Q: How does a nanobody grip a site where a helix turns into a strand, and greasy side chains sit among polar groups and backbone? The target is UPF0102 protein OMM_06521 from Desulfobacterales, or possibly one domain of it.

Target: MKDKRHQLGKDSETLAVNYLLENGYTIIQRNFRTKGGEIDIIARENNTLVFVEVKSRTSTRYGHALQSLTHRQKKRLTKTALMYLHQHQMKNQSARFDVVAIQKKQYTGTDIRLIKNAFEIMS

Starting nanobody: QVQLVETGGGLVQPGGSLKLSCAASGSTISSYYVGWYRQAPGKQRELVATMHGDRIRYSEDSVKGRFTISRDNAKNTVYLQMNSLKPEDTAVYYCNAQRVNNGVDNYWGQGTQVTVSS

The predicted pose of the binder on its target:
């Protein structure tokens, strides 16, 4: 399988997973997909189920529109997360969304930022 | 491919100590993210401590002051030293080892019972 874009995406997701593990999360599943969307990482921090979106950027201006999630994006992610909870019979499970932001720099390596509770899973 | 076996659980009085061991076989786990979890009756499994290389994290300050995670790579074994045990520490304790590459290598032991009671 030769696909440089897939390799770069996998590299960022792997960095995110390792960062989450170093921060005391356990990884339940990667790449949960439904007809209406996908979630990059599903993890657990103590009793809280955490749905994680991975955002990867090159050396661009931080805080630009690429970092904010639109209302529509949040709705799609929430719907996908609710389908996971339904499939696993976890209606009363405490859950949230986190974001792992990865900024790749040309010569100085990679900056990783974990944004906990980026938004809650509520309708 | 990796089997984890916990030992060292048992009955202990409040204030007592226990040392849990998690012996790994099948493959070396020295590069894995390792951790101890516990599950009391009727509760969800919760983190106690994790370790990767020299990095250690504990779930709560009260656990950190009483519990210590460590490892012996030559024995392929992870430990949890538990001091000043309290009745609320009563649970089944599970060892976990994770490594992420293309997939998720995620292994759990069968658990060992710790009971703190007079």
């Amino acid at each position: 399988m030769k696909d440089k874009r897939h390799q770069l995406g996998k590299d960022s997701e792997t960095l995110a997973v390792n960062y989450l593990l170093e921060n005391g999360y356990t990884i339940i599943q990667r790449n949960f997909r439904t007809k209406g969307g996908e979630i990059d990482i599903i993890a657990r921090e103590n009793n809280t189920l955490v749905f994680v979106e991975v955002k990867s950027r090159t050396s661009t201006r931080y805080g630009h529109a690429l970092q904010s999630l639109t209302h529509r994006q949040k709705k799609r992610l929430t719907k996908t997360a609710l389908m996971y909870l339904h499939q696993h019979q976890m209606k009363n499970q405490s859950a949230r969304f986190d974001v792992v932001a990865i900024q790749k720099k040309q010569y100085t390596g990679t900056d990783i930022r974990l944004i906990k509770n980026a938004f809650e899973i509520m309708s | 491919q990796v089997q984890l076996v916990e030992t060292g659980g048992g009955l202990v009085q409040p204030g007592g100590s226990l040392k849990l061991s998690c012996a790994a076989s099948g493959s070396t786990i020295s590069s894995y993210y390792v951790g101890w979890y516990r599950q009391a009756p009727g509760k969800q499994r919760e983190l106690v401590a994790t370790m990767h290389g020299d990095r250690i994290r504990y779930s709560e300050d009260s656990v950190k002051g009483r519990f210590t995670i460590s490892r012996d790579n030559a024995k392929n074994t992870v430990y949890l030293q538990m001091n000043s045990l309290k009745p609320e520490d009563t649970a089944v304790y599970y060892c976990n080892a994770q490594r992420v590459n293309n997939g998720v290598d995620n292994y759990w032991g069968q658990g060992t019972q710790v009971t703190v009671s007079s």

A: It has to suit both kinds of chemistry on a target surface running from V17 to R30, with N46 and N47 in a nearby loop. Numbering is sequential along each chain, not by an antibody scheme. All structures and binding outcomes here are computed predictions, not measurements. Each candidate is compared with the parent, the best design so far.

Q: The starting binder has no reliable pose, so no contacts can be assigned. Is T50→V + R57→K, in its CDR2, worth making?

A: Probably, yes: a large gain in binding is predicted, and this becomes the parent. A pose emerges, with V50 grazing the target's L21 and E22, and K57 grazing E22. Such light contacts hardly explain the gain, and neither mutation can be credited alone.

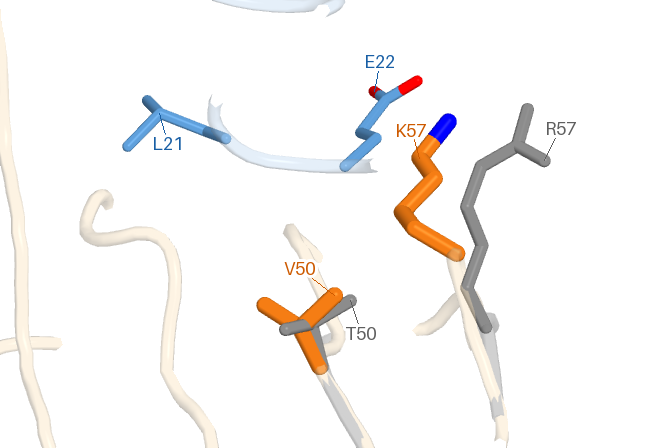
T50→V + R57→K near the target's L21 and E22, with the old binder laid onto the new pose, old side chains gray, new ones orange and target residues blue. The close-ups each come from a single predicted structure, whose polar contacts are dashed; the text goes by what most predictions agree on, which may be fewer bonds.

Q: Binder V50 only brushes the target's L21 and E22. Is it true that V50→Y would leave binding unaffected?

A: No, predicted binding drops sharply. No convincing pose remains, perhaps because the ring needs more room than this spot offers.

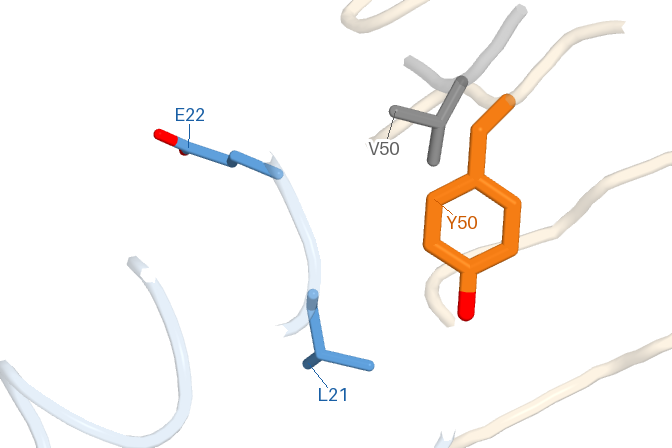
V50→Y beside the target's L21 and E22.

Q: In CDR3, V104 rests on the target's I27, I28 and Q29. Should I worry that V104→I might wreck binding?

A: No, it is predicted to enhance binding, and I104 is carried forward. It lies against I27 and Q29. The contacts show no obvious gain, but the extra carbon may fit the strand more snugly.

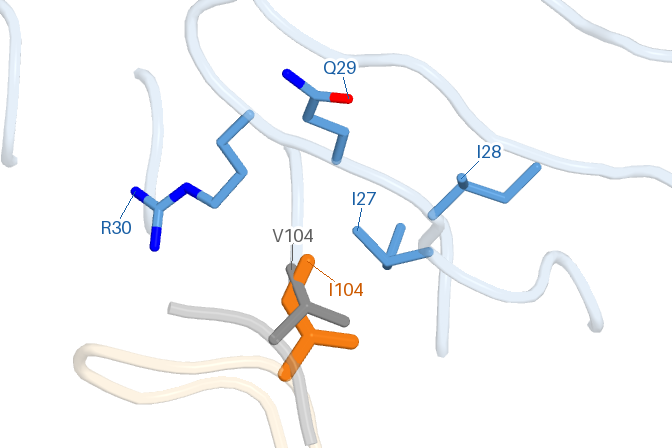
V104→I with the target's I27, I28, Q29 and R30.

Q: The backbone of binder N101 hydrogen-bonds to the target's R30. What would N101→G do to binding, if anything?

A: Probably nothing; the prediction is about level, so the parent keeps N101. Glycine makes the same backbone bond, which suggests the side chain matters little.

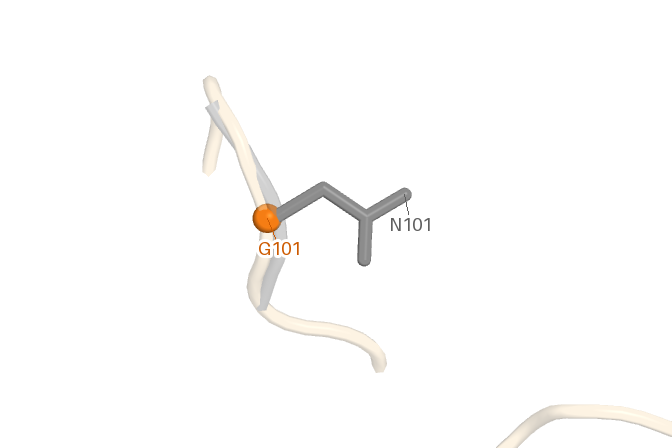
N101→G, with no target residue close enough to be drawn.

Q: Binder V100 sits against the target's V17, L21 and I27. Is V100→A worth a try?

A: Probably not; binding is predicted to fall steeply. Alanine only skims V17 and L21, and the bond from binder N101 to R30 disappears. Valine likely fills this hydrophobic patch and steadies the neighbouring loop.

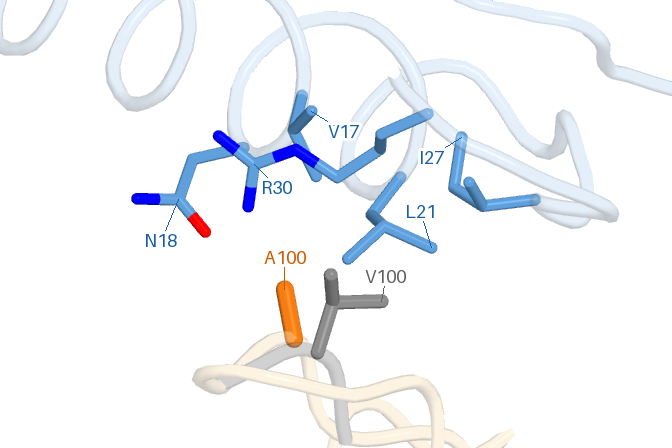
V100→A with the target's V17, N18, L21, I27 and R30.

Q: Binder Q98 lies on the target's L21 and T26 and hydrogen-bonds to the backbone of Y25 and I27. Would binding be indifferent to Q98→L?

A: No, a large drop is predicted, with no dependable pose. Leucine has no amide, so it would presumably cover those backbone groups without satisfying them.

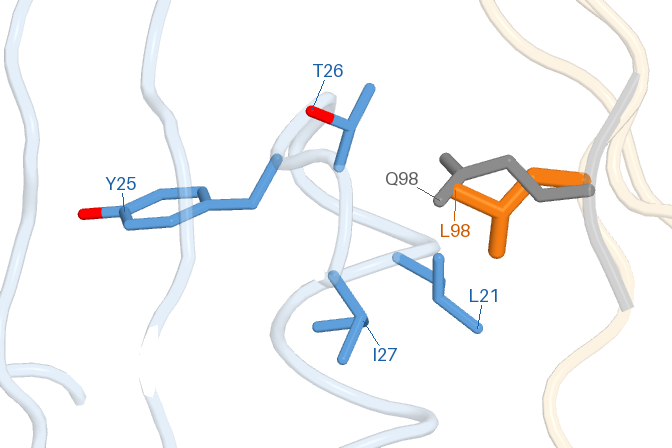
Q98→L laid onto the parent's pose, with the target's L21, Y25, T26 and I27.

Q: In the parent, K57 now touches and hydrogen-bonds to the target's N23. Is K57→R cause for concern?

A: Yes, binding is predicted to worsen greatly, and the pose becomes uncertain. This reversal isolates position 57 and suggests lysine contributes to the first gain. Both residues are positive, so shape or bonding geometry may be the difference.

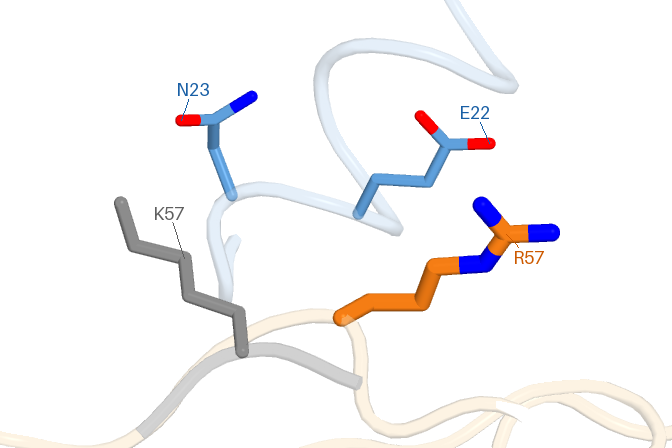
K57→R beside the target's E22 and N23.

Q: Binder V50 lightly touches the target's L21, E22 and G24. What do you expect V50→G to do to binding?

A: Weaken it severely, by the prediction, leaving no settled pose. Glycine may leave a gap or loosen the binder's strand. Since tyrosine also fares badly, a modest side chain seems to fit best.

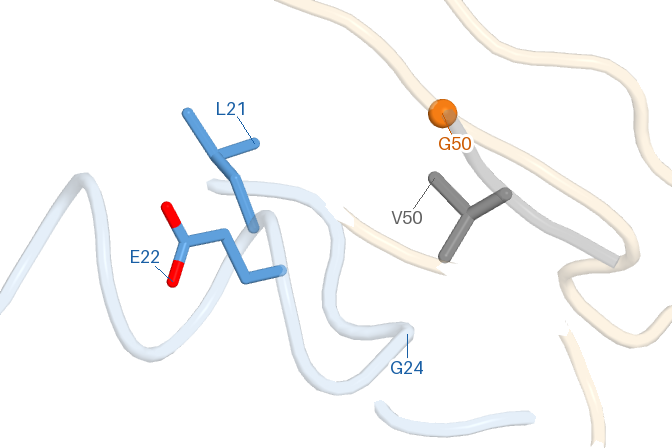
V50→G with the target's L21, E22 and G24.

Q: Binder I104 contacts the target's I27 and Q29, while N106 grazes T26 and I27. Would I104→T + N106→Y pay off?

A: Probably not; a large loss of binding is predicted, and no reliable pose is found. Threonine offers I27 less hydrophobic surface and tyrosine might crowd the strand, but their effects cannot be separated.

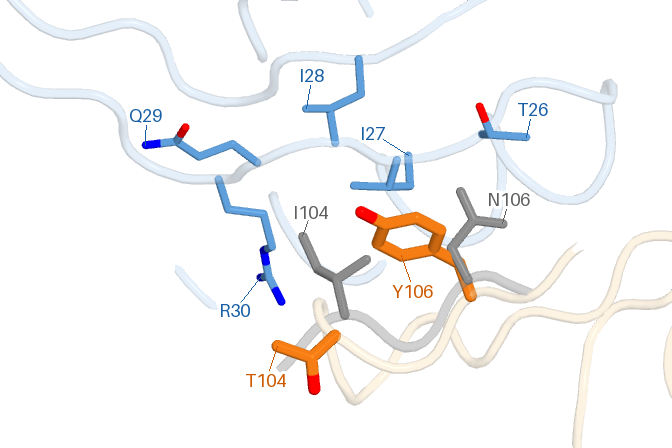
I104→T + N106→Y laid onto the parent's pose, with the target's T26 through R30.

Q: Back at binder Q98, which covers the target's L21 and T26 and bonds to the backbone of Y25 and I27, would Q98→M leave binding unchanged?

A: No, modelled binding falls a long way, and the pose is no longer credible. Methionine has similar reach but no amide. Together with leucine, it points to hydrogen bonding as the requirement.

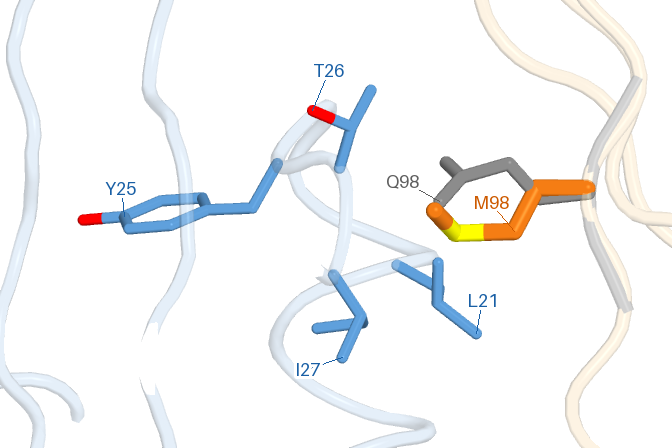
Q98→M laid onto the parent's pose, with the target's L21, Y25, T26 and I27.

Q: Binder N96 makes only glancing contact with the target's T26. Should I fear N96→E?

A: Yes, predicted binding is weaker, even though glutamate gains a hydrogen bond to T26. The contacts don't explain the loss; stripping water from a charged group may cost more than the bond repays.

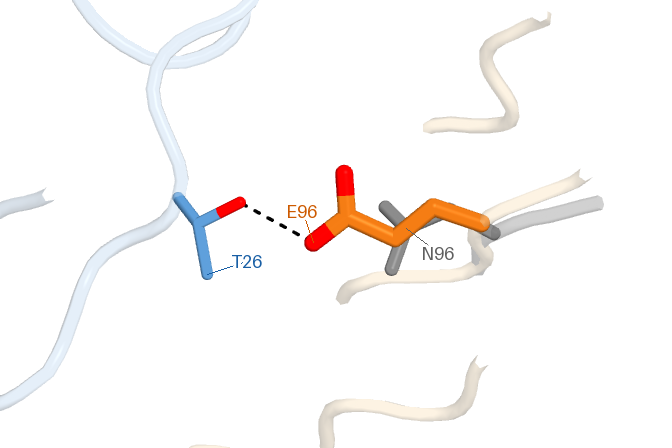
N96→E beside the target's T26.

Q: In CDR1, Y33 hydrogen-bonds to the target's N18 and leans on N18, L21 and E22, while binder N96 skims T26. How would Y33→H + N96→K affect binding?

A: It is expected to weaken it greatly, with no trustworthy pose. The smaller ring could lose packing, or lysine could sit poorly near T26; either or both may be responsible.

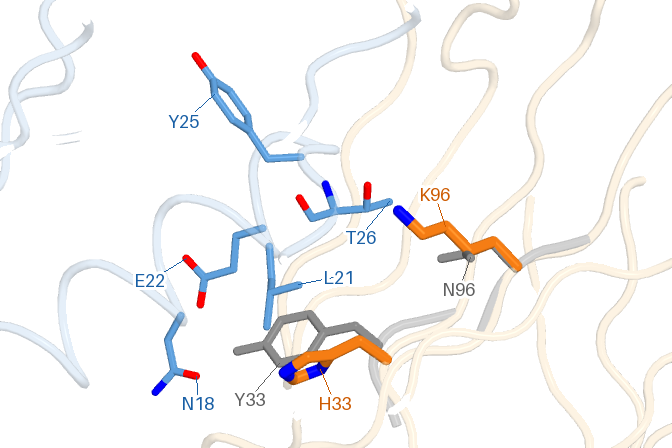
Y33→H + N96→K laid onto the parent's pose, with the target's N18, L21, E22, Y25 and T26.

Q: Binder V50 brushes the target's L21, E22 and G24, and I104 lies on I27 and Q29. Is V50→F + I104→Y worthwhile?

A: Probably not; binding is predicted to fall sharply, with no clear pose. A ring at 50 may crowd the site, as tyrosine there suggests, but the share of Y104 is unknown.

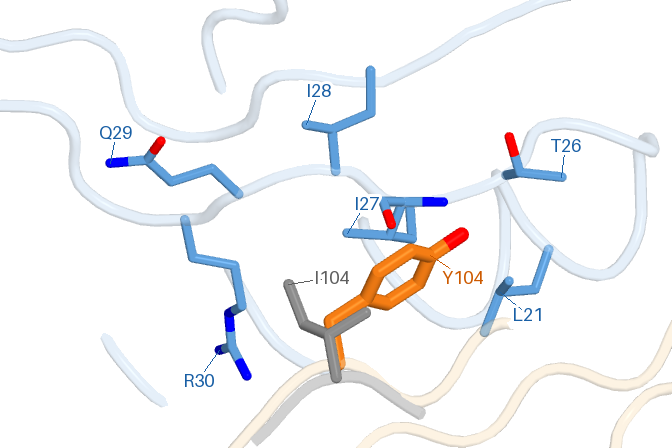
I104→Y laid onto the parent's pose, with the target's L21 and T26 through R30.

Q: Is it true that I104→L, swapping the binder residue on the target's I27 and Q29 for its isomer, would make no difference?

A: No, a large drop is predicted, and the binder has no assured placement. Valine and isoleucine both branch at the beta carbon, so that shape, or the extended backbone it favors, likely matters.

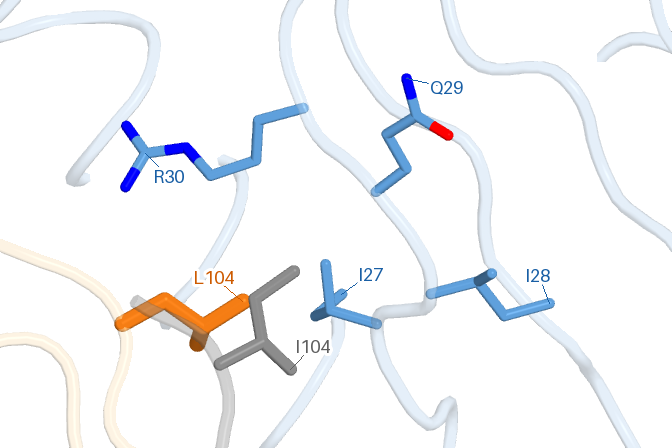
I104→L with the target's I27, I28, Q29 and R30.

Q: Binder Y33 bonds to the target's N18 and rests on N18, L21 and E22. Might Y33→R ruin binding?

A: No, binding is predicted to improve, and this is the new parent. R33 lies along L21 and hydrogen-bonds to the backbone of L21 and Y25. Binder V50 now packs against G24, and binder H52 touches L21 and bonds to N18, though Q98 loses its bond to Y25. Arginine plausibly suits the backbone carbonyls where the helix ends.

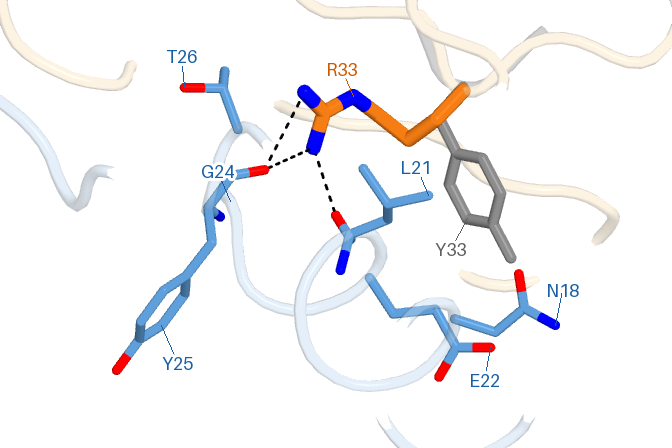
Y33→R with the target's N18, L21, E22, G24, Y25 and T26.

Q: With binder R33 lying on the target's L21 and bonding to the backbone of L21 and Y25, what would R33→F do?

A: Probably weaken binding a great deal. F33 meets L21 and E22 but cannot make those hydrogen bonds, and the new V50 and H52 contacts vanish. Binder K57 gains a salt bridge with E22 and binder W108 reaches T26, apparently without compensating.

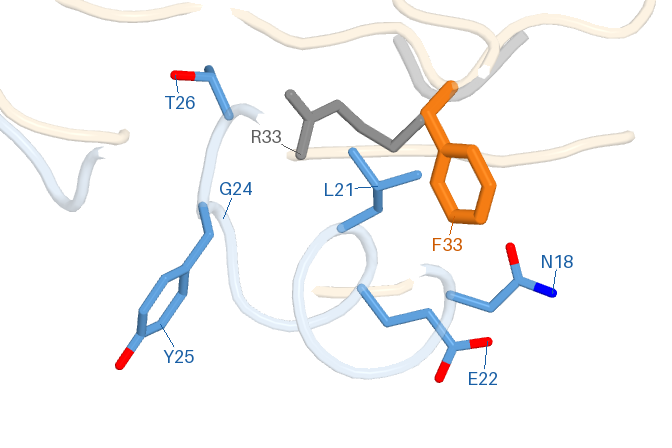
R33→F with the target's N18, L21, E22, G24, Y25 and T26.

Q: The parent's R33 holds the target's L21 and Y25 backbone, and its K57 bonds to N23. Is R33→F + K57→R worth making?

A: Probably not; a large fall in binding is predicted. F33 rests on N18, L21 and E22, and the same V50 and H52 contacts go. R57 keeps the bond to N23, so arginine can make it. Each mutation is also unfavorable alone.

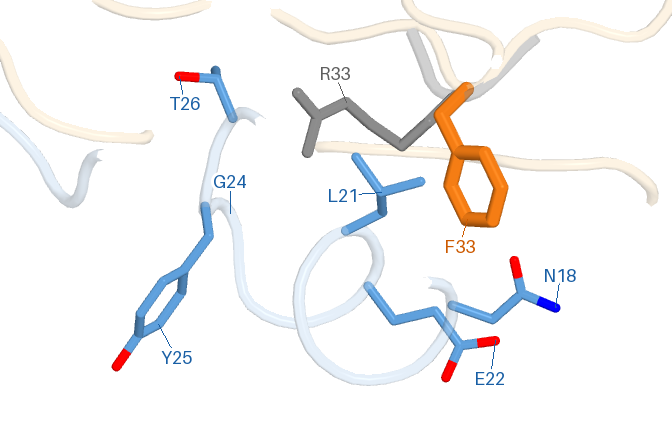
R33→F in the double mutant, with the target's N18, L21, E22, G24, Y25 and T26.

Q: Binder R55 lies against the target's E22 and forms a salt bridge with it. Would R55→V leave binding unaffected?

A: Yes, predicted binding is essentially unchanged, and the parent keeps R55. Valine still touches E22, so the salt bridge seems to add little, perhaps because water competes for it.

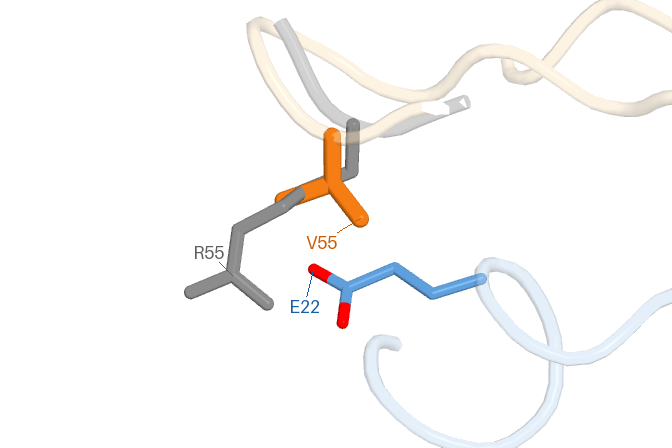
R55→V beside the target's E22.

Q: Which design comes out best, and what does this target want?

A: The best carries Y33→R + T50→V + R57→K + V104→I. It has a confidently modelled interface and is predicted to bind far better than the start.

Final nanobody: QVQLVETGGGLVQPGGSLKLSCAASGSTISSYRVGWYRQAPGKQRELVAVMHGDRIKYSEDSVKGRFTISRDNAKNTVYLQMNSLKPEDTAVYYCNAQRVNNGIDNYWGQGTQVTVSS

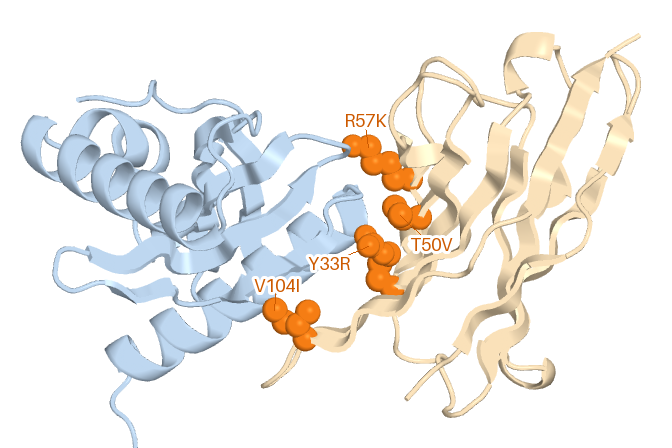
The whole final complex, target pale blue and binder pale orange, with side chains that differ from the start as orange spheres.

The predictions favor binder side chains that hydrogen-bond to the target's backbone: R33 for L21 and Y25, and Q98 for I27. Beside them, they favor beta-branched hydrophobic residues: V100 on the target's V17 and I27, I104 along I27 to Q29, and V50 against G24. Lysine is preferred to arginine at 57, facing N23.

Binder H52 bonds to the target's N18, while framework residues Y37, Q44 and L47 bond to G24, N47 and N46 respectively, though their importance is untested. Positions 55 and 101 tolerate the mutations tried.

The predictions argue against phenylalanine at 33, tyrosine or glycine at 50, glutamate at 96, nonpolar replacements at 98, alanine at 100 and leucine at 104. They favor close fit and satisfied backbone groups over added bulk.